# Editing an antibody Fv against a Desulfobacter sulfite reductase

The binder covers a mostly helical surface of sulfite reductase from Desulfobacter sp., where acidic and basic side chains surround exposed aromatic and aliphatic ones. All complexes here are models, and every binding outcome is a prediction drawn from them, not a measurement.

Target sequence, possibly a single domain: MPEVEFGGESFTVDEDGFIDSYDNWSDNWVNHVKGVEGIEELTDEHRLVIKILQEYYEKNGIAPMVRVLCKVTGFKLKHIYELFPSGPGKGACKMAGLPKPTGCV

Starting Fv: VH: DVQLQESGPGLVKPSQSLSLTCTVTGYSMIGASNWNWIRQFPGNELEWMGYIRNSGNTYYNPSLKSRISITRDTSKNQFFLQLNPVTTEDTATYYCAREGRATREFQYWGQGTLVTVSA VL: DIKMTQSPSLMSASPGEKVTMTCSASSSIHDVYWYQQKPRSSPKPWIYLTSYLASGVPARFSGSGSGTSYSLTISSMEAEDAATYYCQQSNNSLSTFGAGTKLEIK

Here is the predicted structure of the unmutated complex.
């Protein structure tokens, strides 16, 4: 199983770079994915998206559909891609520490 | 619905140890959240005391670092405060609180428990 | 440590009045958080990340600011808004609170 190291922390990831356990999520994980995504600065809008993803996942056991994410945040899908270049699945869900979604784009 | 409840003695003598328990229901403490102690003095000033993470890592207010210990028992879904030794200046209402993961606000607070430190 | 200074410590407003209270940080911070507390109750999250309303908070509330200067505004005062409001910051995992603004209804 691949490992990544950031900020003195080690993370086990799958072949697509998703963290193996949501419980291992930390600020260091966020900063690792920030670097992978090429994001210069994490803004309050990034943090809002991560919060909504994490809260939905904790309640429901799955990531929200993109339409739900957009409705709750008030962000259009285009804006989600501006925040997370790899999109809501491979970008935002990954940074939020959610498991690799099968239905996210 | 996440609920937090403080418990412990309401009266402690100076120079002794204050020990409190926070019991968490409606949410598992296994996740990587910050579990906080915050106190409110009789003049209504709020002071953040510290937190513990799932990893067991703790972060303390520097003003308290020589006297404070925060621990947890994830199997009981509880975390604990110890403040030793105490003085009458430690008289306060003590709250436990769960911090938002990415956004860091204190989302859920217990009802608070008054601890009086007096001879 | 970053000191948070709230102003004013006490204010009154009539129903329908616009209310603005301020929170200043001793050095630049990224965000401020606001809590509402009524007597004999624990503080409630009110505004997070400077400008986002917590769940259940009426739309007449707003937050703004950057750097060292932040504010909470009520566009039209209601009797239920009478409470004490605290600001808070948590740079570098160290949280500090302001001393509070007590808001009373006239």
């Amino acid at each position: 199983m691949p490992e990544v190291e950031f900020g003195g922390e080690s993370f086990t990831v799958d072949e697509d770079g998703f963290i193996d356990s949501y419980d291992n999520w930390s600020d260091n994980w966020v900063n690792h994915v920030k670097g992978v995504e090429g994001i210069e600065e994490l803004t309050d809008e990034h943090r809002l998206v991560i919060k909504i993803l994490q809260e939905y996942y904790e309640k429901n056991g799955i990531a929200p559909m993109v339409r739900v994410l957009c409705k709750v945040t008030g962000f259009k899908l285009k804006h989600i891609y501006e925040l997370f270049p790899s999109g809501p699945g491979k970008g935002a869900c990954k940074m939020a520490g959610l498991p690799k979604p099968t239905g996210c784009v | 619905d996440v609920q937090l409840q403080e418990s412990g003695p309401g009266l402690v003598k100076p120079s002794q140890s204050l020990s409190l328990t926070c019991t968490v229901t409606g949410y598992s403490m296994i996740g990587a959240s910050n579990w906080n102690w915050i106190r409110q003095f009789p003049g209504n000033e709020l002071e953040w005391m510290g937190y513990i993470r799932n990893s067991g890592n703790t972060y303390y207010n520097p003003s308290l670092k020589s006297r404070i210990s925060i621990t947890r028992d994830t199997s009981k879904n509880q975390f604990f405060l110890q403040l030793n030794p105490v003085t009458t200046e430690d008289t306060a209402t003590y709250y436990c609180a769960r911090e938002g993961r990415a956004t860091r606000e204190f989302q859920y607070w217990g009802q608070g428990t008054l601890v009086t430190v007096s001879a | 440590d970053i000191k948070m200074t709230q102003s004013p410590s006490l204010m009154s407003a009539s129903p329908g009045e616009k209310v603005t209270m301020t929170c200043s940080a001793s050095s630049s911070i990224h965000d401020v958080y606001w809590y509402q507390q009524k007597p004999r109750s624990s503080p409630k999250p009110w505004i997070y990340l400077t400008s986002y309303l917590a769940s259940g908070v009426p739309a007449r509330f707003s937050g703004s600011g950057s750097g060292t200067s932040y504010s909470l505004t009520i566009s039209s005062m209601e009797a239920e808004d009478a409470a004490t409001y605290y600001c808070q910051q948590s740079n570098n995992s160290l949280s500090t609170f302001g001393a509070g603004t007590k808001l009373e209804i006239k």

Binder residues are marked HC (heavy chain) or LC (light chain), and unmarked residues belong to the target. Numbering runs sequentially along each chain. Each round edits the incumbent, the best design so far, and is compared with it.

## The HC loops, from Asp23 to Glu58

Round 1 pairs HC I30T with HC R53S, and the ranking is essentially unchanged. HC Ile30 rests against Asp23, which the smaller threonine only grazes. HC Arg53 merely brushes Trp25, and serine makes no lasting contact. These peripheral contacts seem to contribute little, and the starting design remains the incumbent.

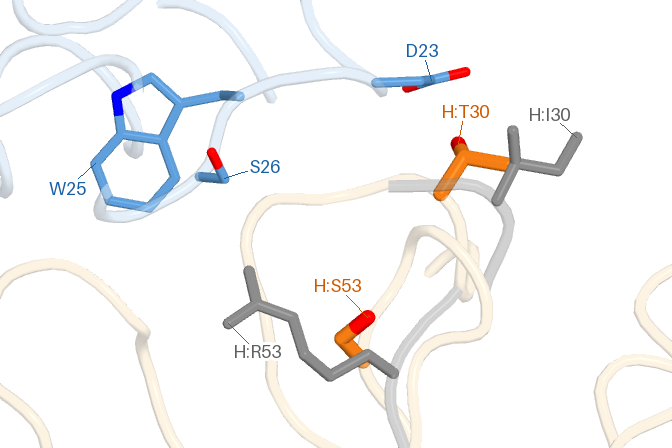
HC I30T and HC R53S near Asp23, Trp25 and Ser26, with old side chains gray, new ones orange and target residues blue. Dashes in these pictures mark polar contacts in a single prediction; the text counts only contacts that most of the models share.

Round 2, HC T103N with HC Q107R, ranks far worse. In the incumbent, HC Thr103 lies against Arg47 and Lys51, while HC Gln107 hydrogen-bonds to Glu55. The variant cannot be placed with confidence, so its contacts are unknown. Asparagine lacks threonine's methyl group and arginine may be too long, but neither edit can be singled out.

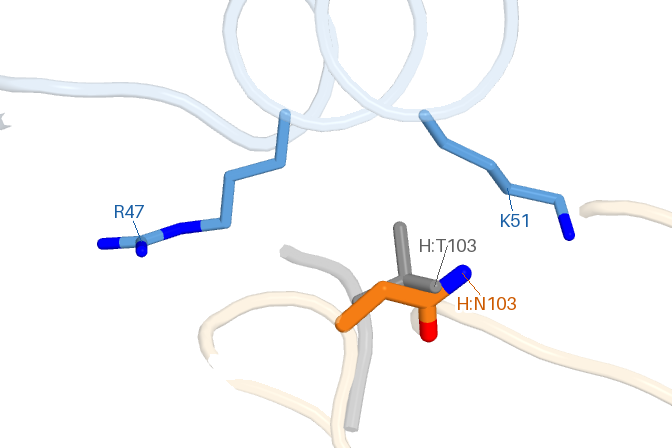
HC T103N, laid onto the incumbent's pose, beside Arg47 and Lys51.

Round 3 combines HC A32P and HC Y59N for a predicted gain. HC Ala32 only skims Asp23 and Trp25, whereas proline settles against Tyr22 and Trp25. HC position 59 has no stable target contact before or after, and HC Arg101 picks up a salt bridge to Asp27. Proline stacks well on aromatic rings, a plausible explanation, though the edits are not tested separately. Both are carried forward.

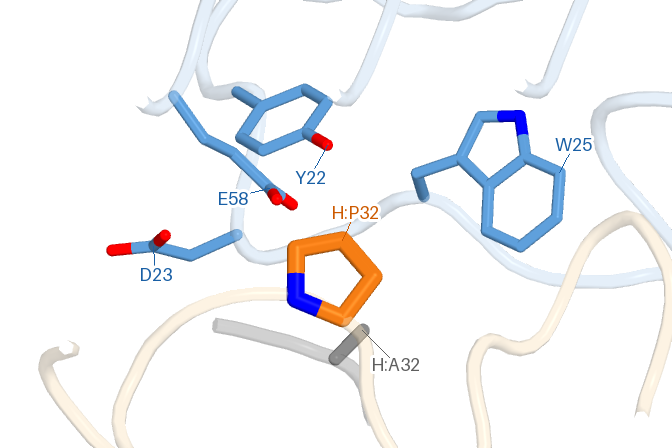
HC A32P with Tyr22, Asp23, Trp25 and Glu58.

In round 4, HC Y27L with HC G100F ranks better. Leucine keeps the tyrosine's packing against Glu58 but gives up its hydrogen bond. HC Gly100 makes no consistent contact, while phenylalanine lies across Lys51, Gln54 and Glu55. Elsewhere, HC Ala102 loses contact with Lys51, and HC Glu105 no longer sits near the like-charged Glu55. Long polar side chains have hydrocarbon stems that a ring can cover, which may account for the result, although credit belongs to the pair. Both edits join the incumbent.

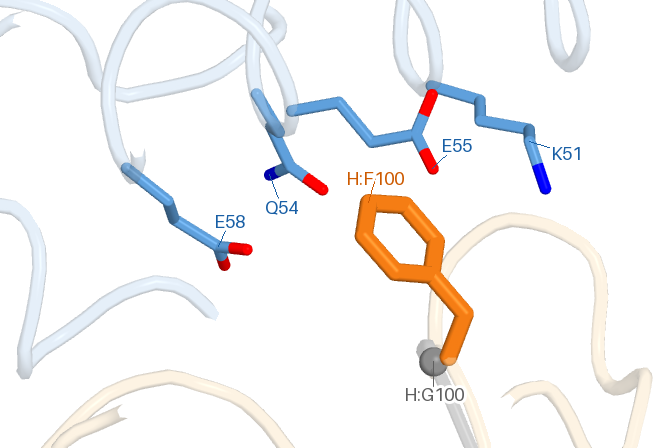
HC G100F with Lys51, Gln54, Glu55 and Glu58.

## Around Asp44, Arg47 and Leu48

Round 5's edit, LC Y52F, is predicted to be harmless, with no real gain. The tyrosine leans on Leu48, and phenylalanine keeps that contact while also reaching Asp44. The hydroxyl therefore looks dispensable. The incumbent keeps its tyrosine.

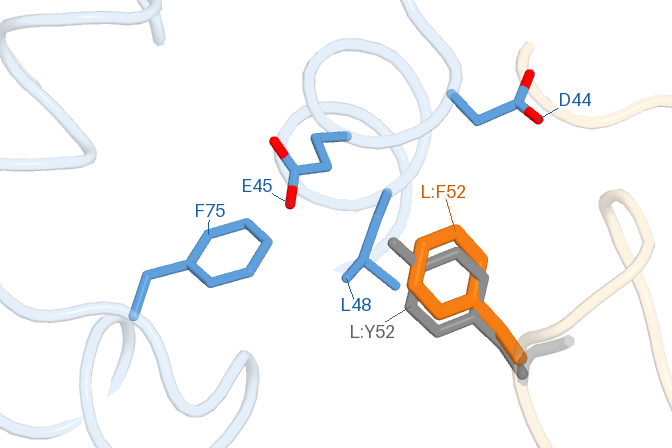
LC Y52F with Asp44, Glu45, Leu48 and Phe75.

LC L49A, in round 6, brings a large predicted loss. LC Leu49 fits against Asp44 and Arg47, and with alanine there the model finds no reliable binding arrangement. Since this edit stands alone, it suggests that the leucine's nonpolar bulk helps seat the LC on the helix, even though its partners are charged.

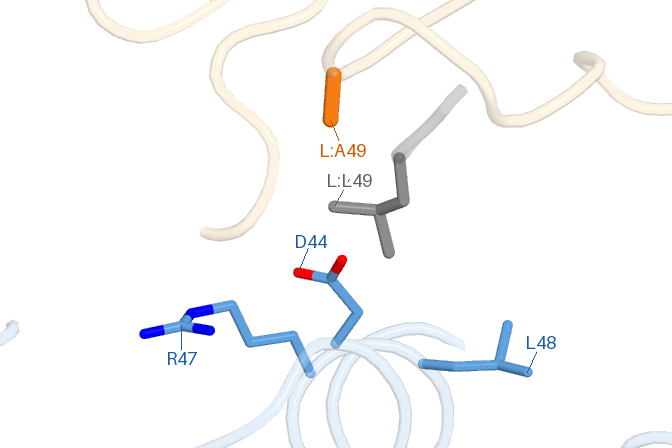
LC L49A with Asp44, Arg47 and Leu48.

Round 7 introduces HC N54Y and LC D31W, which together are predicted to impair binding severely. HC Asn54 lightly touches Asp23 and Trp25, and tyrosine holds no contact. LC Asp31 sits near the like-charged Asp44, while tryptophan packs against Asp44 and Arg47. HC Pro32 also reaches Gln54, the HC Ala102 backbone hydrogen-bonds to Arg47, and LC Tyr52 hydrogen-bonds to Asp44. These mostly favorable-looking changes do not explain the loss, and the pair is dropped.

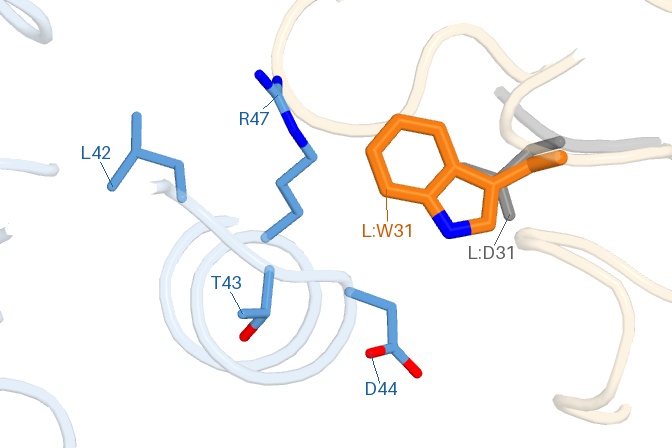
LC D31W with Leu42, Thr43, Asp44 and Arg47.

Round 8 tries LC Y52D, and the variant ranks far worse. The ring that covers Leu48 is gone, and no trustworthy pose emerges. A short carboxylate is probably a poor partner for leucine, and it may also repel nearby Asp44 and Glu45.

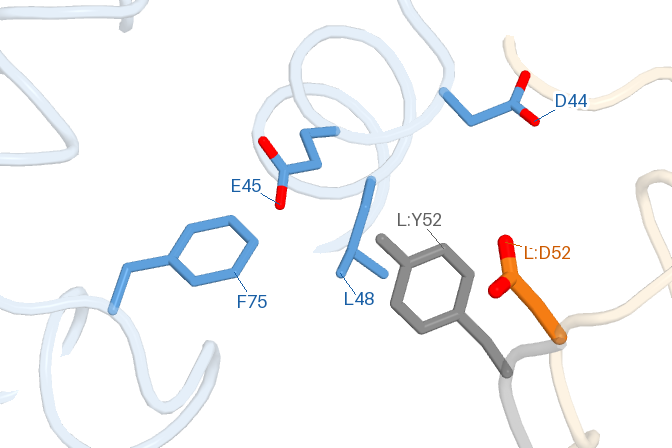
LC Y52D with Asp44, Glu45, Leu48 and Phe75.

## Trp25, Ile50 and the helix face

HC A102L, in round 9, is predicted to be neutral. Alanine already nestles against Trp25 and Ile50. Leucine keeps both and extends to Val30 and Arg47, but HC Phe100 loses touch with Gln54. The site appears to accept a larger aliphatic group, perhaps at its neighbor's expense. Alanine stays.

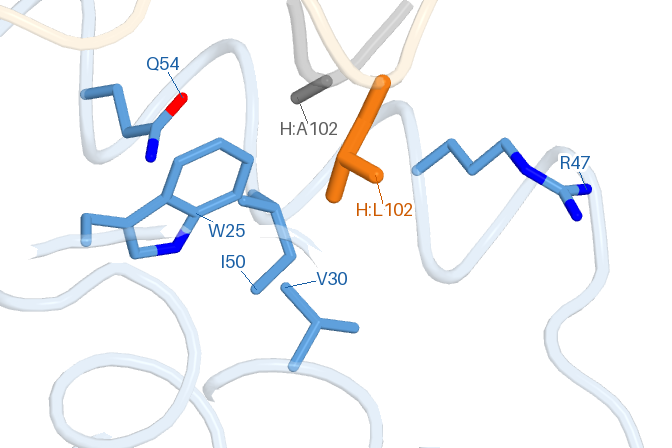
HC A102L with Trp25, Val30, Arg47, Ile50 and Gln54.

Round 10 joins HC N54D to LC Y52L, for a large predicted loss. Where HC Asn54 brushes Asp23 and Trp25, aspartate brushes only Asp23, putting like charges near each other. The leucine at LC position 52 still meets Leu48, as tyrosine does, and HC Pro32 gains contact with Gln54. Charge repulsion or the missing ring could be responsible, and this round cannot distinguish them.

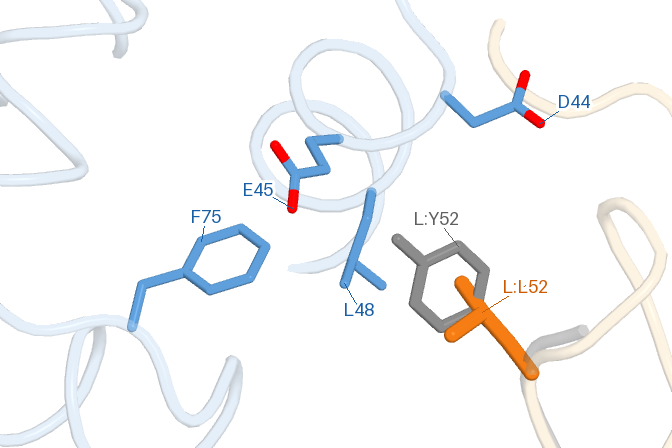
LC Y52L with Asp44, Glu45, Leu48 and Phe75.

Round 11 takes LC Y52L alone, and it ranks worse. Leucine again touches Leu48, but LC Tyr48 loses its own contact with that residue, while HC Arg104 gains a salt bridge to Asp27. With phenylalanine tolerated and both leucine and aspartate disfavored, LC position 52 appears to need an aromatic ring. The steeper fall in round 10 suggests that HC N54D adds a penalty of its own.

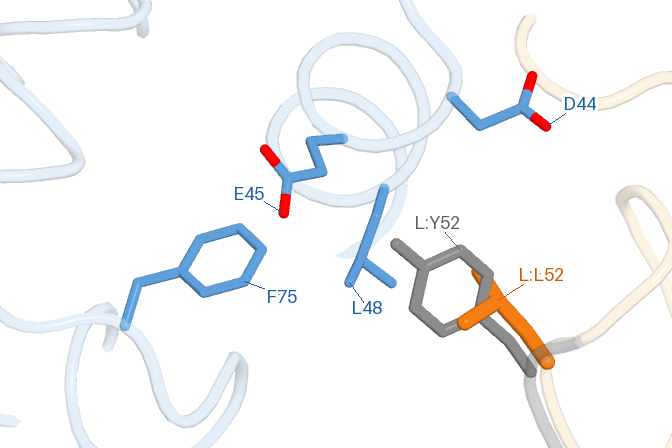
LC Y52L as a single edit, with Asp44, Glu45, Leu48 and Phe75.

The edits of round 12, HC F100W and LC L49Y, are predicted to be very harmful. The incumbent has HC Phe100 across Lys51, Gln54 and Glu55, and LC Leu49 against Asp44 and Arg47. Enlarging both leaves the model without a dependable pose. Crowding is a reasonable guess, but it could arise at either site.

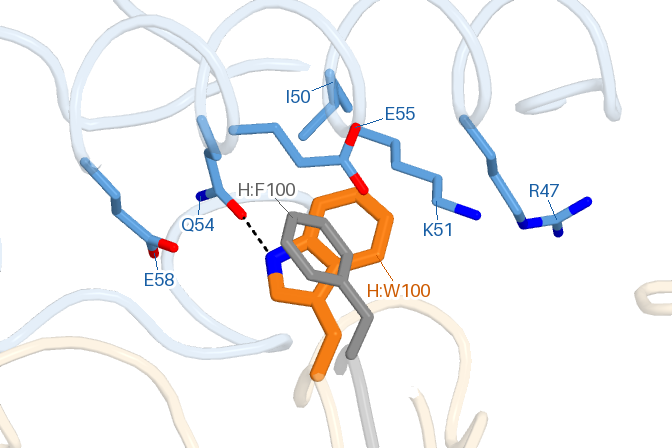
HC F100W with Arg47, Ile50, Lys51, Gln54, Glu55 and Glu58.

With HC P32H and LC Y52D, round 13 ranks far below the incumbent. The edits remove the proline that meets Tyr22 and Trp25 and the ring that meets Leu48, and the variant's placement is uncertain. LC Y52D has a similar effect alone, so little can be concluded about histidine.

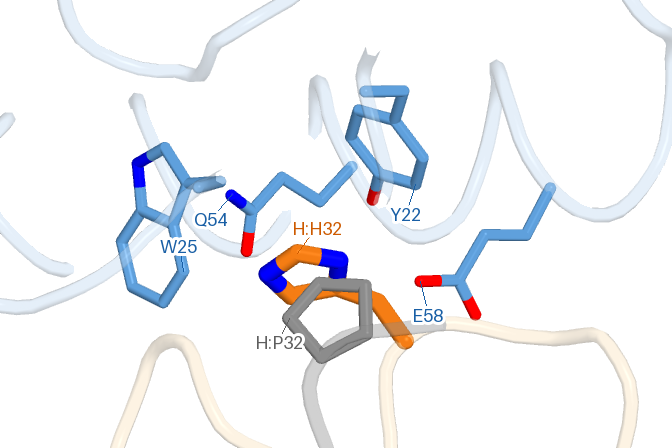
HC P32H with Tyr22, Trp25, Gln54 and Glu58.

## The HC arginines, near Glu58 and Trp25

Round 14 makes HC R53K and HC R98Y, and the predicted loss is large. HC Arg53 now just grazes Asp27, and lysine has no persistent contact. HC Arg98 forms a salt bridge with Glu58, which tyrosine replaces with a hydrogen bond. HC Arg101 gains a hydrogen bond to the Trp25 backbone, and HC Phe100 slips off Gln54. Losing the salt bridge is the likelier cause, since round 1 tolerates replacing HC Arg53, but HC R98Y is not isolated.

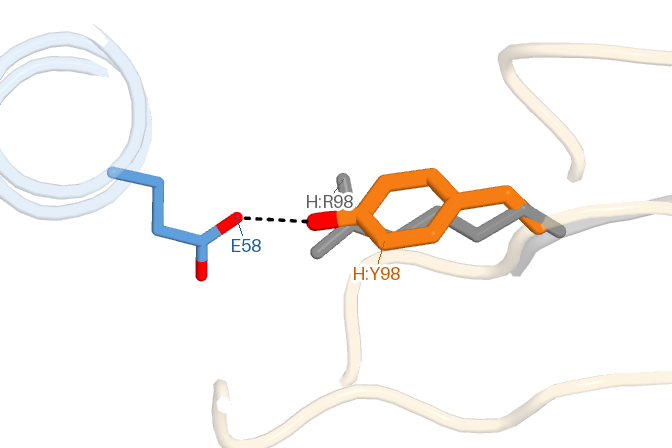
HC R98Y with Glu58.

Round 15's edit, HC R101L, is predicted to improve binding. The arginine forms salt bridges in earlier designs, but in this incumbent it simply packs against Trp25. Leucine preserves that contact, and HC Arg104 gains a salt bridge to Asp27. A compact nonpolar side chain may cover the tryptophan without the cost of partly burying a charge. The new bridge may help too, though it also appears in the lower-ranked round 11. The edit is kept.

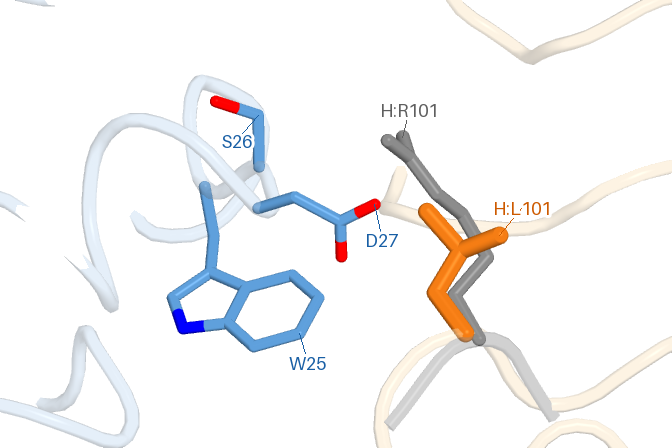
HC R101L with Trp25, Ser26 and Asp27.

## The whole interface

The best design comes from round 15 and carries HC Y27L, A32P, Y59N, G100F and R101L, with the LC unchanged. It ranks far better than the start, and its interface is modeled with confidence.

Final Fv: VH: DVQLQESGPGLVKPSQSLSLTCTVTGLSMIGPSNWNWIRQFPGNELEWMGYIRNSGNTNYNPSLKSRISITRDTSKNQFFLQLNPVTTEDTATYYCAREFLATREFQYWGQGTLVTVSA VL: DIKMTQSPSLMSASPGEKVTMTCSASSSIHDVYWYQQKPRSSPKPWIYLTSYLASGVPARFSGSGSGTSYSLTISSMEAEDAATYYCQQSNNSLSTFGAGTKLEIK

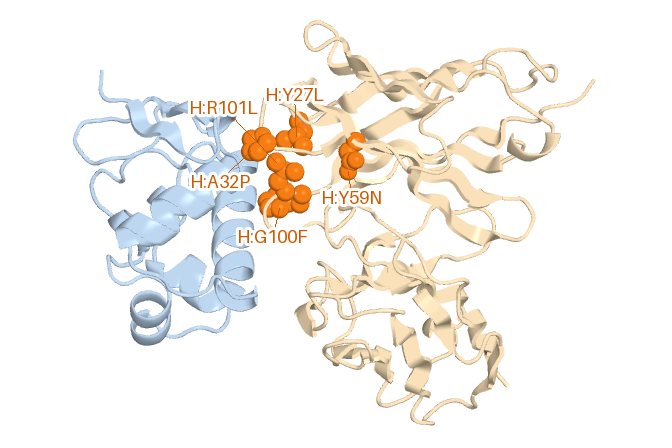
The final complex, with the target pale blue, the binder pale orange and side chains that differ from the start as orange spheres.

The predictions favor nonpolar cover for the target's aromatic patch: HC Pro32 on Tyr22 and Trp25, HC Leu101 on Trp25, and alanine or leucine at HC position 102 on Trp25 and Ile50. Along the helix, they favor HC Phe100 over Lys51, Gln54 and Glu55, LC Leu49 against Asp44 and Arg47, and tyrosine or phenylalanine at LC position 52, which shares Leu48 with LC Tyr48. Support for HC Pro32 and HC Phe100 comes only from paired edits.

Around this packing, the best model pairs HC Arg98 with Glu58, HC Arg104 with Asp27 and HC Glu105 with Lys51. HC Gln107 hydrogen-bonds to Glu55, HC Asn54 hydrogen-bonds to the Asp23 backbone, and HC Thr103 rests on Arg47 and Lys51.

The predictions argue most directly against shrinking LC Leu49 to alanine or replacing the ring at LC position 52 with leucine or aspartate. Paired edits also counsel caution about an acid beside Asp23, losing the positive charge opposite Glu58, and enlarging HC Phe100 and LC Leu49 together. On this surface, extra contacts alone do not ensure a predicted gain.